# Shaping a nanobody against an mRNA interferase

The target is an mRNA interferase from Actinomycetes, or possibly one domain of it. The binding site spans a helix, a nearby loop and the target's C-terminal tail.

Target sequence: MRFHYGDVVWLDFDPSSSHEQCKRRPAVVVSNDSYNRYNNLVMVVPITSSREYPLHVNVGRIETEDGNLIQGWAEIEQLKSLDLEYRHATKAGQLGDEALERITNLVLGCLMNPTMRIERLA

Starting nanobody sequence: EVQLVESGGGLVQPGRSLTLSCAASGFTIKYHTMGWYRQAPGKQRELVAAIGALWAKYADSVKGRFTISRDNAKNSIYLQMNSLRPEDTALYYCAAYRWHITGAAMYWGQGTQVTVSS

In silico complex, binder last:
């Protein structure tokens, strides 16, 4: 199964556990489509019932394809690179553009290391 | 439309303080890396301070004297400049790095002048 940037997925964060297989958690795919096509590992950010925090993004209301509702916080500091097939991932829906943009900008803000000089850009 | 509007510049004596403000519109600054840059006549624009979600960074020449801060409720960032020196004289720009689905760019304000002289 191929996953795309901004997909909301249900996945098993502990697939080796003998715990009940019905305990699945939502996450959003934050790696781009080109990366996802050529890599078995996909970068995801978990969505949890959490609190306001500088690295958390409220994802709003996400109606899943099976009629359920996901609400919560994307926790940027919990970014993971996971094999989604091994984690039994299934697509639940697609994140709205605004929330996805906010998540992406926060991830970039954790990765980019500003320099003392700046390139001129438009 | 994205806009960054600086204010608070002026003429001050050495050793005094100023607070610069930058009000942003067209996007929510909470999710972005923001910064203050400055450009003196005949010199290249240089980073003064940058602020992210959980961090701030300063040029060596201003460490201990300047403090960057943000107020997400007002969608604004600030630069508190203490112990000002003649070499701090420059046009100060607010800047934002913003990724958008149509491309990434640095966005700039028009600048506010700070002049430090006897």
């Amino acid at each position: 199964m191929r996953f795309h940037y901004g997909d909301v997925v249900w996945l098993d964060f502990d697939p080796s556990s003998s715990h009940e297989q019905c305990k699945r958690r939502p996450a959003v795919v934050v790696s781009n489509d080109s990366y996802n096509r050529y890599n078995n590992l996909v970068m995801v950010v978990p969505i949890t019932s959490s609190r306001e925090y500088p690295l958390h993004v409220n994802v709003g209301r996400i109606e899943t394809e099976d009629g359920n509702l996901i609400q919560g916080w994307a926790e940027i500091e919990q970014l993971k690179s996971l094999d989604l097939e091994y984690r039994h991932a299934t697509k639940a829906g697609q994140l709205g553009d605004e929330a996805l943009e906010r998540i992406t900008n926060l991830v970039l803000g954790c990765l980019m290391n500003p320099t003392m000089r700046i390139e001129r850009l438009a | 439309e994205v806009q960054l509007v600086e204010s608070g510049g002026g003429l001050v004596q050495p050793g005094r303080s100023l607070t610069l403000s930058c009000a942003a519109s067209g996007f929510t600054i909470k999710y972005h890396t923001m910064g203050w840059y400055r450009q003196a006549p005949g010199k290249q624009r240089e980073l003064v301070a940058a602020i992210g979600a959980l961090w701030a960074k300063y040029a060596d020449s201003v460490k201990g004297r300047f403090t960057i801060s943000r107020d997400n409720a007002k969608n604004s960032i600030y630069l508190q400049m203490n112990s000002l020196r003649p070499e701090d004289t420059a046009l100060y720009y607010c800047a934002a790095y913003r990724w958008h689905i149509t491309g990434a760019a640095m966005y700039w304000g028009q600048g506010t002048q700070v002049t430090v002289s006897s």

Every structure here is predicted, and every verdict on binding is computed from those structures rather than measured.

Each design adds one or two mutations to the template, meaning the best design so far, and is compared with it. CDR1, CDR2 and CDR3 are the nanobody's variable loops. Residues are numbered sequentially along each chain, not by an antibody scheme.

## The three CDR loops

Problem: In CDR2, what does K57T do by trading a long, charged side chain for a short, polar one?

Solution: The predicted effect is positive, and K57T enters the template. Binder Lys57 hydrogen-bonds to the backbone of target Pro114, whereas threonine only grazes that proline. A salt bridge between binder Arg98 and target Glu101 also disappears, so the contacts do not explain the gain.

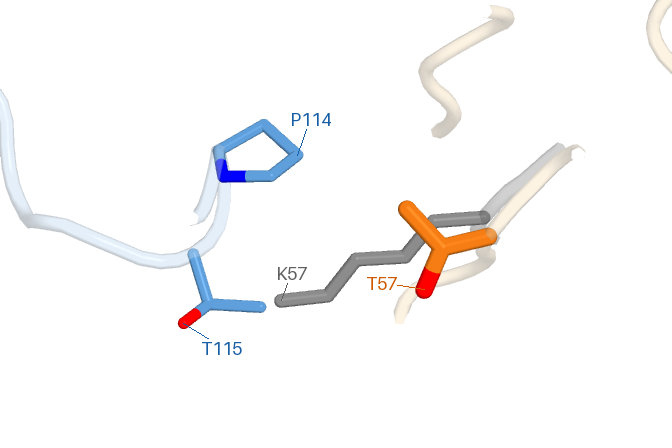
K57T beside target Pro114 and Thr115, with the old side chain gray, the new one orange and target residues blue. Here and below, any dashes link polar atoms that lie close in one sampled model; the text goes by what most predictions agree on, which may be fewer bonds.

Problem: How does the design fare with Y31K in CDR1?

Solution: The mutation has a large negative predicted effect. Binder Tyr31 rests against target Val57, Arg102 and Leu106, and with lysine the nanobody cannot be placed reliably. Losing a broad ring from this largely nonpolar patch is a likely cause, and a positive charge near Arg102 may add to the cost.

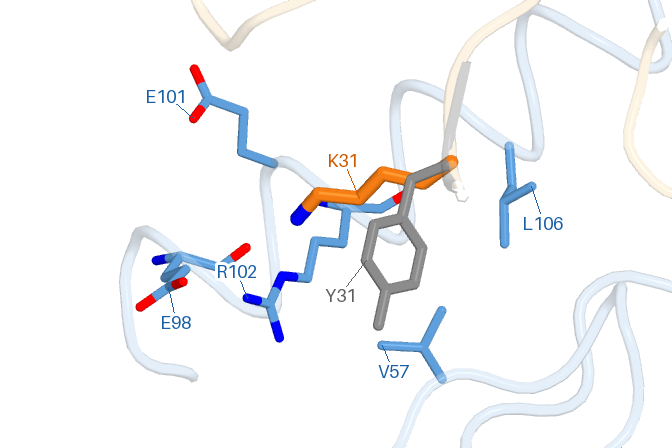
Y31K laid onto the template's pose, near target Val57, Arg102 and Leu106.

Problem: What follows when H100G removes a side chain from CDR3?

Solution: The predicted effect is strongly negative. Binder His100 lies against target Glu101, while the glycine design has no dependable modelled arrangement. Glycine gives a backbone unusual freedom, so it may loosen the loop.

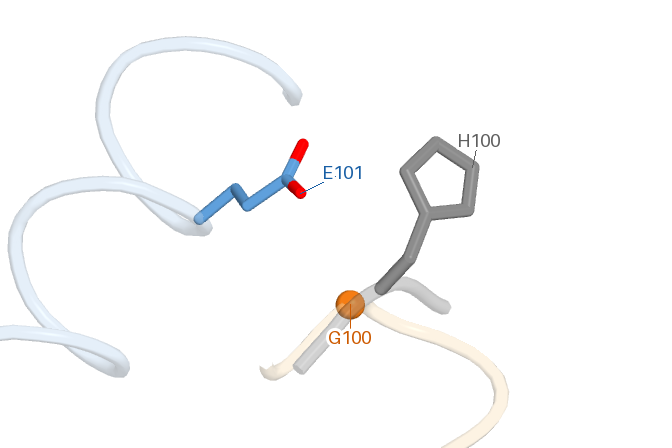
H100G next to target Glu101.

Problem: L54R puts arginine into CDR2. What is the result?

Solution: A sharply negative effect is predicted. Binder Leu54 nestles against Tyr53, Pro54 and Leu55 of the target loop, but with arginine the docking becomes uncertain. This hydrophobic surface probably suits a compact side chain better than a long, charged one.

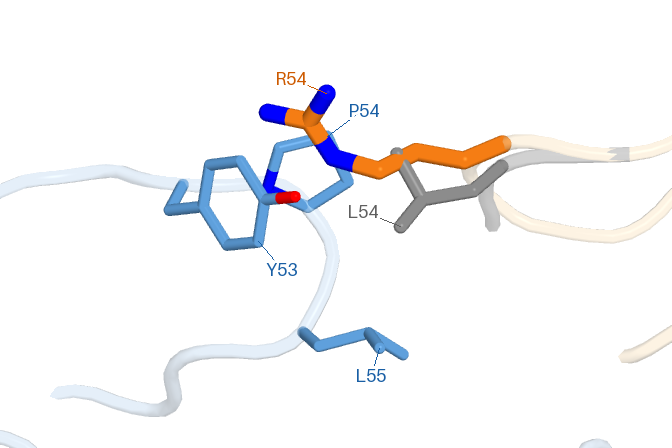
L54R superimposed on the template's pose, with target Tyr53, Pro54 and Leu55.

Problem: What does an acidic residue do in CDR1, as in Y31D?

Solution: Its predicted effect is strongly negative. The tyrosine that covers target Val57, Arg102 and Leu106 is gone, and no trustworthy pose emerges. Aspartate could in principle pair with the arginine, but both charges fare badly here, which points to the missing ring.

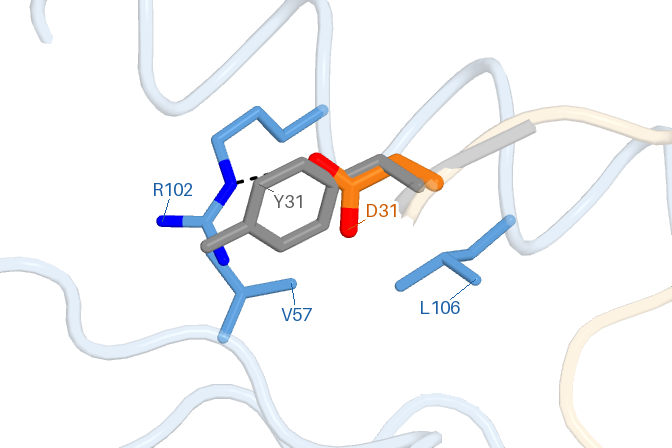
Y31D among target Val57, Arg102 and Leu106.

## CDR3 and the edge of CDR1

Problem: What happens when CDR3 takes I101H and M106Y together?

Solution: The pair has a positive predicted effect, and both mutations are carried forward. Binder Ile101 only brushes target Glu101, whereas histidine hydrogen-bonds to it. Binder Met106 has no consistent partner in the template, while tyrosine leans on target Thr115 and Ile118 and forms hydrogen bonds with Thr115, including its backbone. Both new side chains supply polar groups that the old ones lack, and either or both could account for the gain.

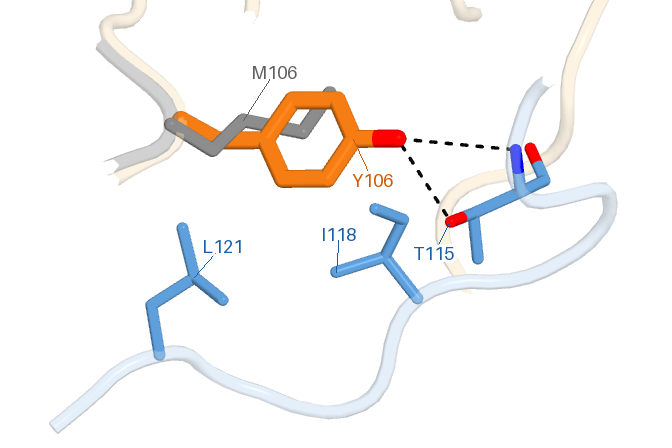
M106Y with target Thr115, Ile118 and Leu121.

Problem: How does T28D, at the edge of CDR1, compare with the template?

Solution: The predicted effect is positive, so the template gains T28D. Binder Thr28 makes no lasting contact, and aspartate just reaches target Arg102. Attraction between opposite charges may help, although no salt bridge is modelled.

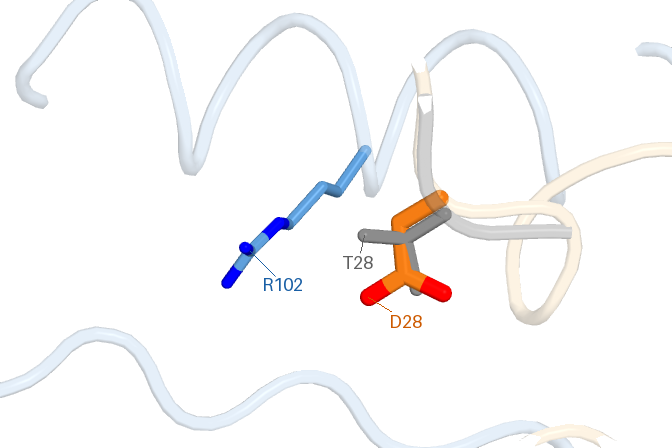
T28D near target Arg102.

## CDR2 and its neighbouring loops

Problem: What comes of combining H32Y in CDR1 with L54F in CDR2?

Solution: Together they have a strongly negative predicted effect. Binder His32 hydrogen-bonds to target Asn105; tyrosine still touches that residue but bonds to target Glu101 instead. Phenylalanine meets the same loop residues as leucine.

The nanobody shifts, bringing its Trp55 onto target Pro114 and restoring its Arg98 salt bridge. However, its framework residues Tyr37, Arg45 and Leu47 lose hydrogen bonds to the backbone of target Thr115, Ile118 and Met116, respectively. Added bulk may pull the framework out of line with the tail, though neither mutation can be blamed alone.

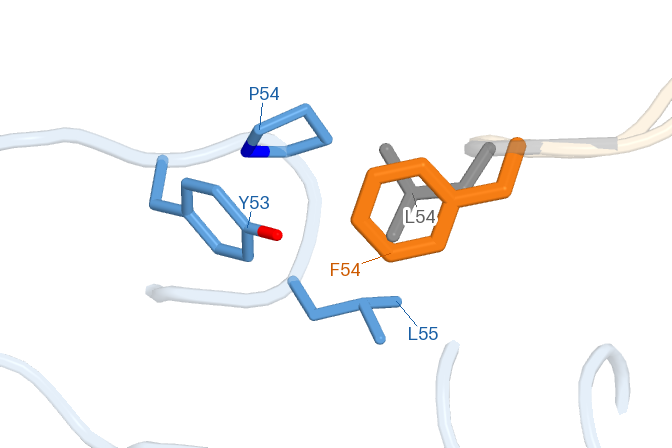
L54F against target Tyr53, Pro54 and Leu55.

Problem: Suppose A53K in CDR2 comes with Y106W in CDR3. Where does that leave the design?

Solution: The effect is predicted to be large and negative. In the template, binder Ala53 sits against target Pro54 and Leu55, and binder Tyr106 hydrogen-bonds to target Thr115. The new complex is too uncertain to read contacts from. Lysine may crowd the loop, and tryptophan lacks tyrosine's hydroxyl, but their shares cannot be separated.

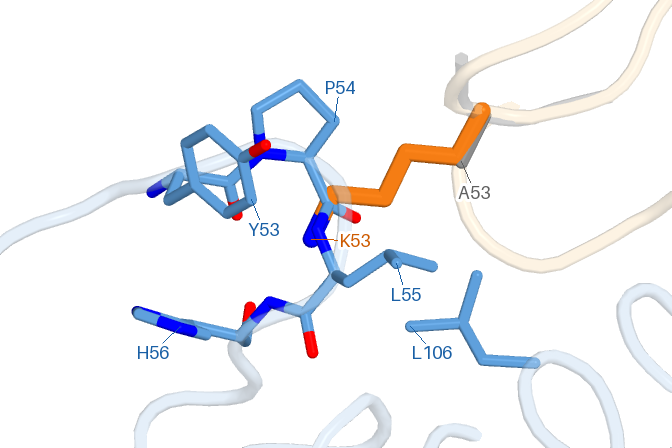
A53K overlaid on the template's pose, near target Pro54, Leu55 and their neighbours.

Problem: What does W55N do by replacing a bulky CDR2 ring with a small amide?

Solution: The predicted effect is about neutral, and the template keeps tryptophan. Binder Trp55 only skims target Gly109, and asparagine finds no regular partner. Binder Leu54 also loses touch with target Tyr53. The ring appears to contribute little in this template.

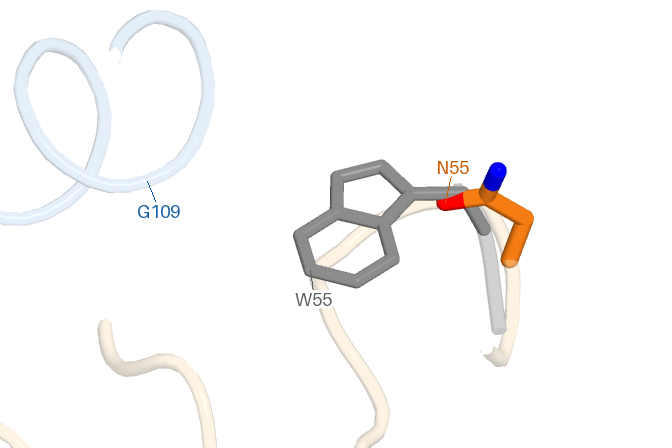
W55N beside target Gly109.

Problem: How do W99V and Y106M, both in CDR3, play out?

Solution: Their predicted effect is negative. Binder Trp99 spreads across target Tyr5, Glu101, Thr104 and Leu108. Valine keeps only the Leu108 contact and the backbone hydrogen bond to target Asn105. Methionine touches target Ile118 but gives up tyrosine's bond to Thr115. The nanobody also moves, and its Tyr37 and Arg45 lose contacts with the tail. Reduced helix coverage and lost hydrogen bonds are both plausible costs.

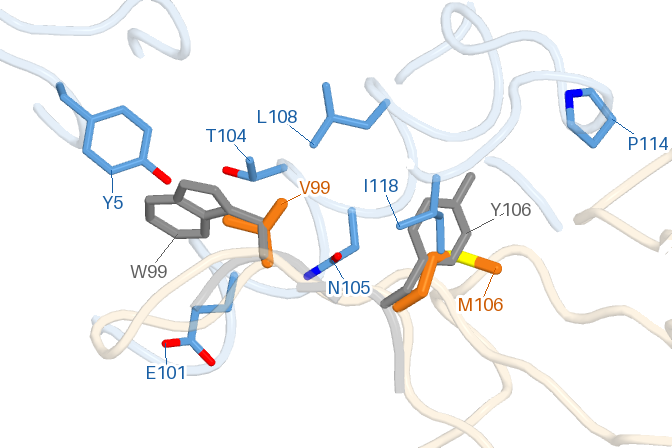
W99V and Y106M with target residues including Tyr5, Glu101, Asn105, Leu108 and Ile118.

Problem: K30W in CDR1 and A50F in CDR2 each add an aromatic ring. With what result?

Solution: A negative effect is predicted. Binder Lys30 forms a salt bridge with target Glu52, which tryptophan exchanges for contact with target Pro54. Phenylalanine, like alanine, meets target Pro114. The pose changes, binder Tyr37 and Leu47 lose their hydrogen bonds to the tail, and binder Ala53 leaves Pro54. The lost charge pair, the extra bulk or both may be responsible.

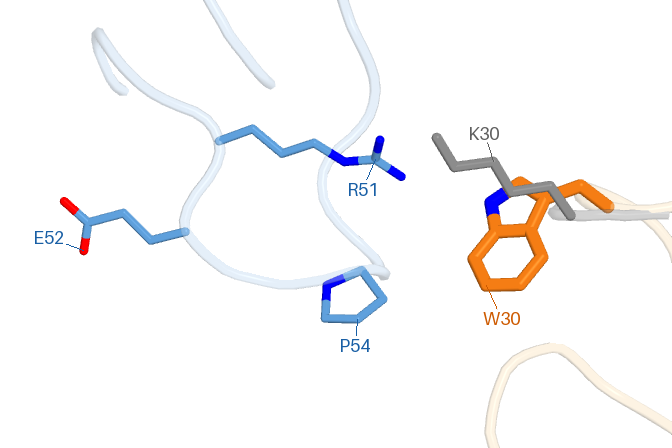
K30W near target Arg51, Glu52 and Pro54.

Problem: What about A53Q with T57L, both within CDR2?

Solution: Here the predicted effect is strongly negative. Glutamine retains alanine's contacts with target Pro54 and Leu55, and leucine, like threonine, hardly reaches target Pro114. Elsewhere, binder Leu47 parts from Pro114, and binder His101 loses its hydrogen bond to target Glu101. The contacts at the mutated positions do not explain so large a drop.

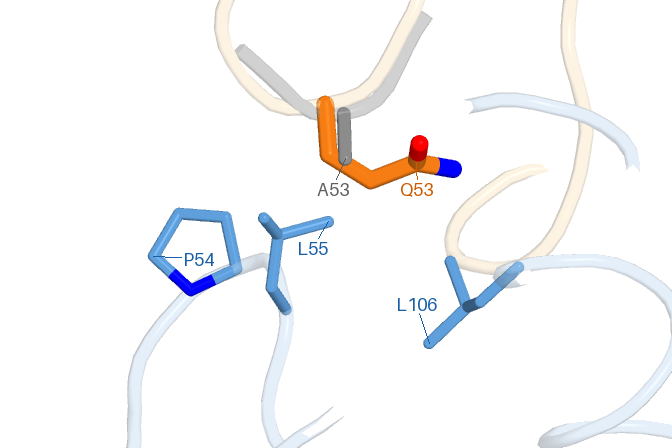
A53Q with target Pro54, Leu55 and Leu106.

Problem: How does the design respond to L54W alone in CDR2?

Solution: The predicted effect is heavily negative. Of leucine's target partners Tyr53, Pro54 and Leu55, tryptophan keeps only Leu55. Binder Ala53 loses its own contact with Leu55, and the backbone bond between binder Arg45 and target Ile118 breaks. Taken with the arginine and phenylalanine designs, this suggests that leucine's size and shape matter as well as its hydrophobicity.

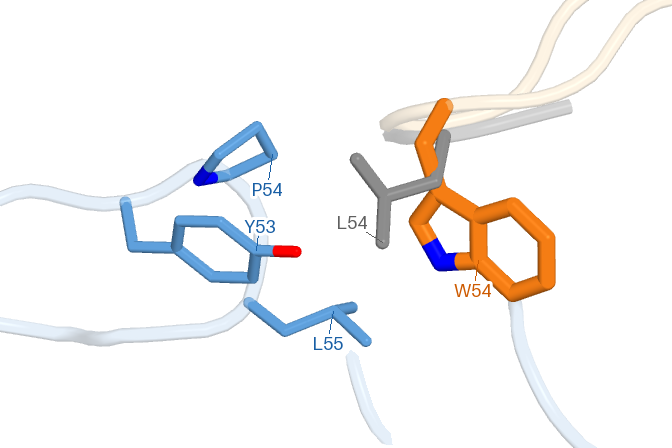
L54W beside target Tyr53, Pro54 and Leu55.

## The target's helix and flanking loops

Problem: What does Y31M, which places a flexible nonpolar chain in CDR1, bring about?

Solution: It has a large negative predicted effect. Without tyrosine against target Val57, Arg102 and Leu106, the nanobody again has no reliable placement. Methionine is uncharged, so the feature it shares with lysine and aspartate, the absence of tyrosine's ring, is the likeliest explanation.

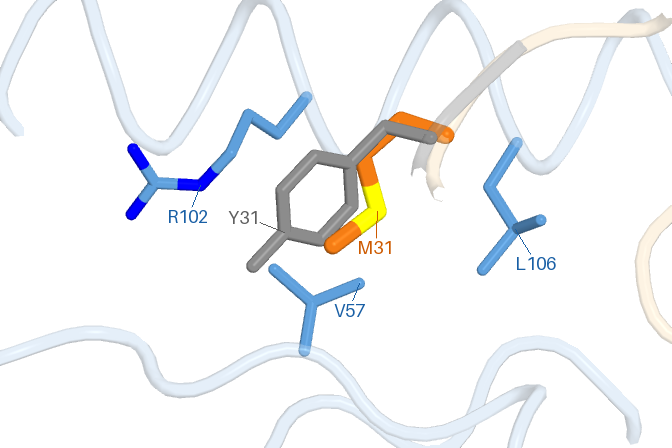
Y31M facing target Val57, Arg102 and Leu106.

Problem: Where does H100T in CDR3 rank against the template?

Solution: The predicted effect is positive, and H100T joins the template. Threonine touches target Glu101 more lightly than histidine does, but the neighbouring binder His101 now settles against target Asp97 and Glu101. A small, branched side chain may give that neighbour room while restraining the loop in a way glycine cannot.

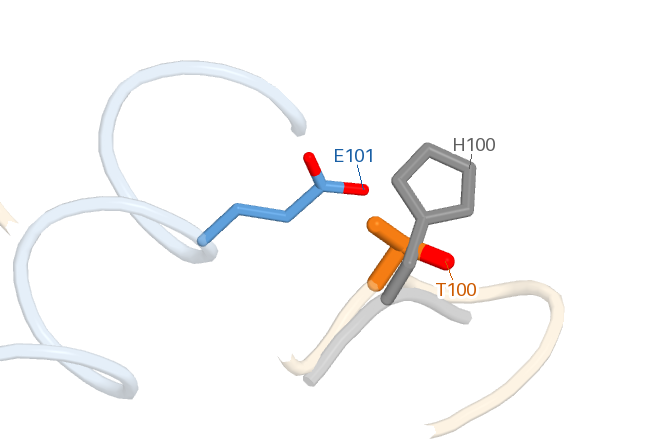
H100T alongside target Glu101.

Problem: What is the outcome of A53L in CDR2 plus Y106H in CDR3?

Solution: The predicted effect is strongly negative, and the template stands. Leucine keeps alanine's contacts with target Pro54 and Leu55, but histidine loses tyrosine's hold on target Thr115 and finds no stable substitute. Binder Trp55 gains contact with target Pro114, while binder Tyr37, Arg45 and Leu47 lose their hydrogen bonds to the tail. Crowding at the loop or a lost anchor on the tail could each contribute.

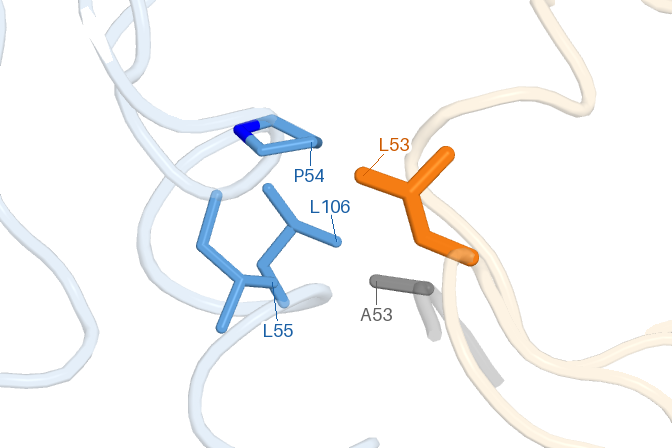
A53L near target Pro54, Leu55 and Leu106.

## The whole interface

The best design overall carries T28D, K57T, H100T, I101H and M106Y. Their combined predicted effect is strongly positive relative to the start, and the interface is modelled with confidence.

Its sequence: EVQLVESGGGLVQPGRSLTLSCAASGFDIKYHTMGWYRQAPGKQRELVAAIGALWATYADSVKGRFTISRDNAKNSIYLQMNSLRPEDTALYYCAAYRWTHTGAAYYWGQGTQVTVSS

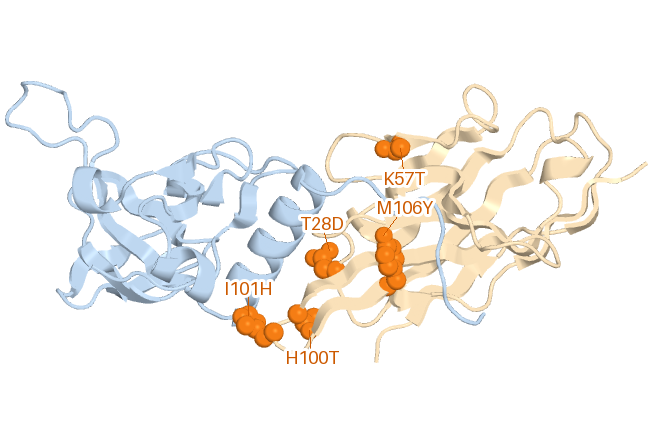
The whole final complex, with the target pale blue, the binder pale orange and side chains that differ from the start as orange spheres.

Along the target's helix, the predictions favor tyrosine at binder position 31, threonine at 100 and aspartate at 28, near target Arg102. The best design also has Trp99 covering the helix, with His32 and His101 hydrogen-bonding to target Asn105 and Glu101, though these are tested only in paired mutations.

At the target's loop, they favor leucine at binder position 54. Paired mutations also suggest keeping Ala53 small and Lys30 positive, opposite target Glu52.

Along the tail, they favor threonine at binder position 57 and, less certainly, tyrosine at 106 and alanine at 50, in a pose that lets framework Tyr37, Arg45 and Leu47 bond to the target's backbone.

The predictions argue against removing the ring at binder position 31, placing glycine at 100, or enlarging 54 and probably 53. A bigger side chain can keep its local contacts while hydrogen bonds vanish elsewhere, so each mutation is best judged across the whole interface.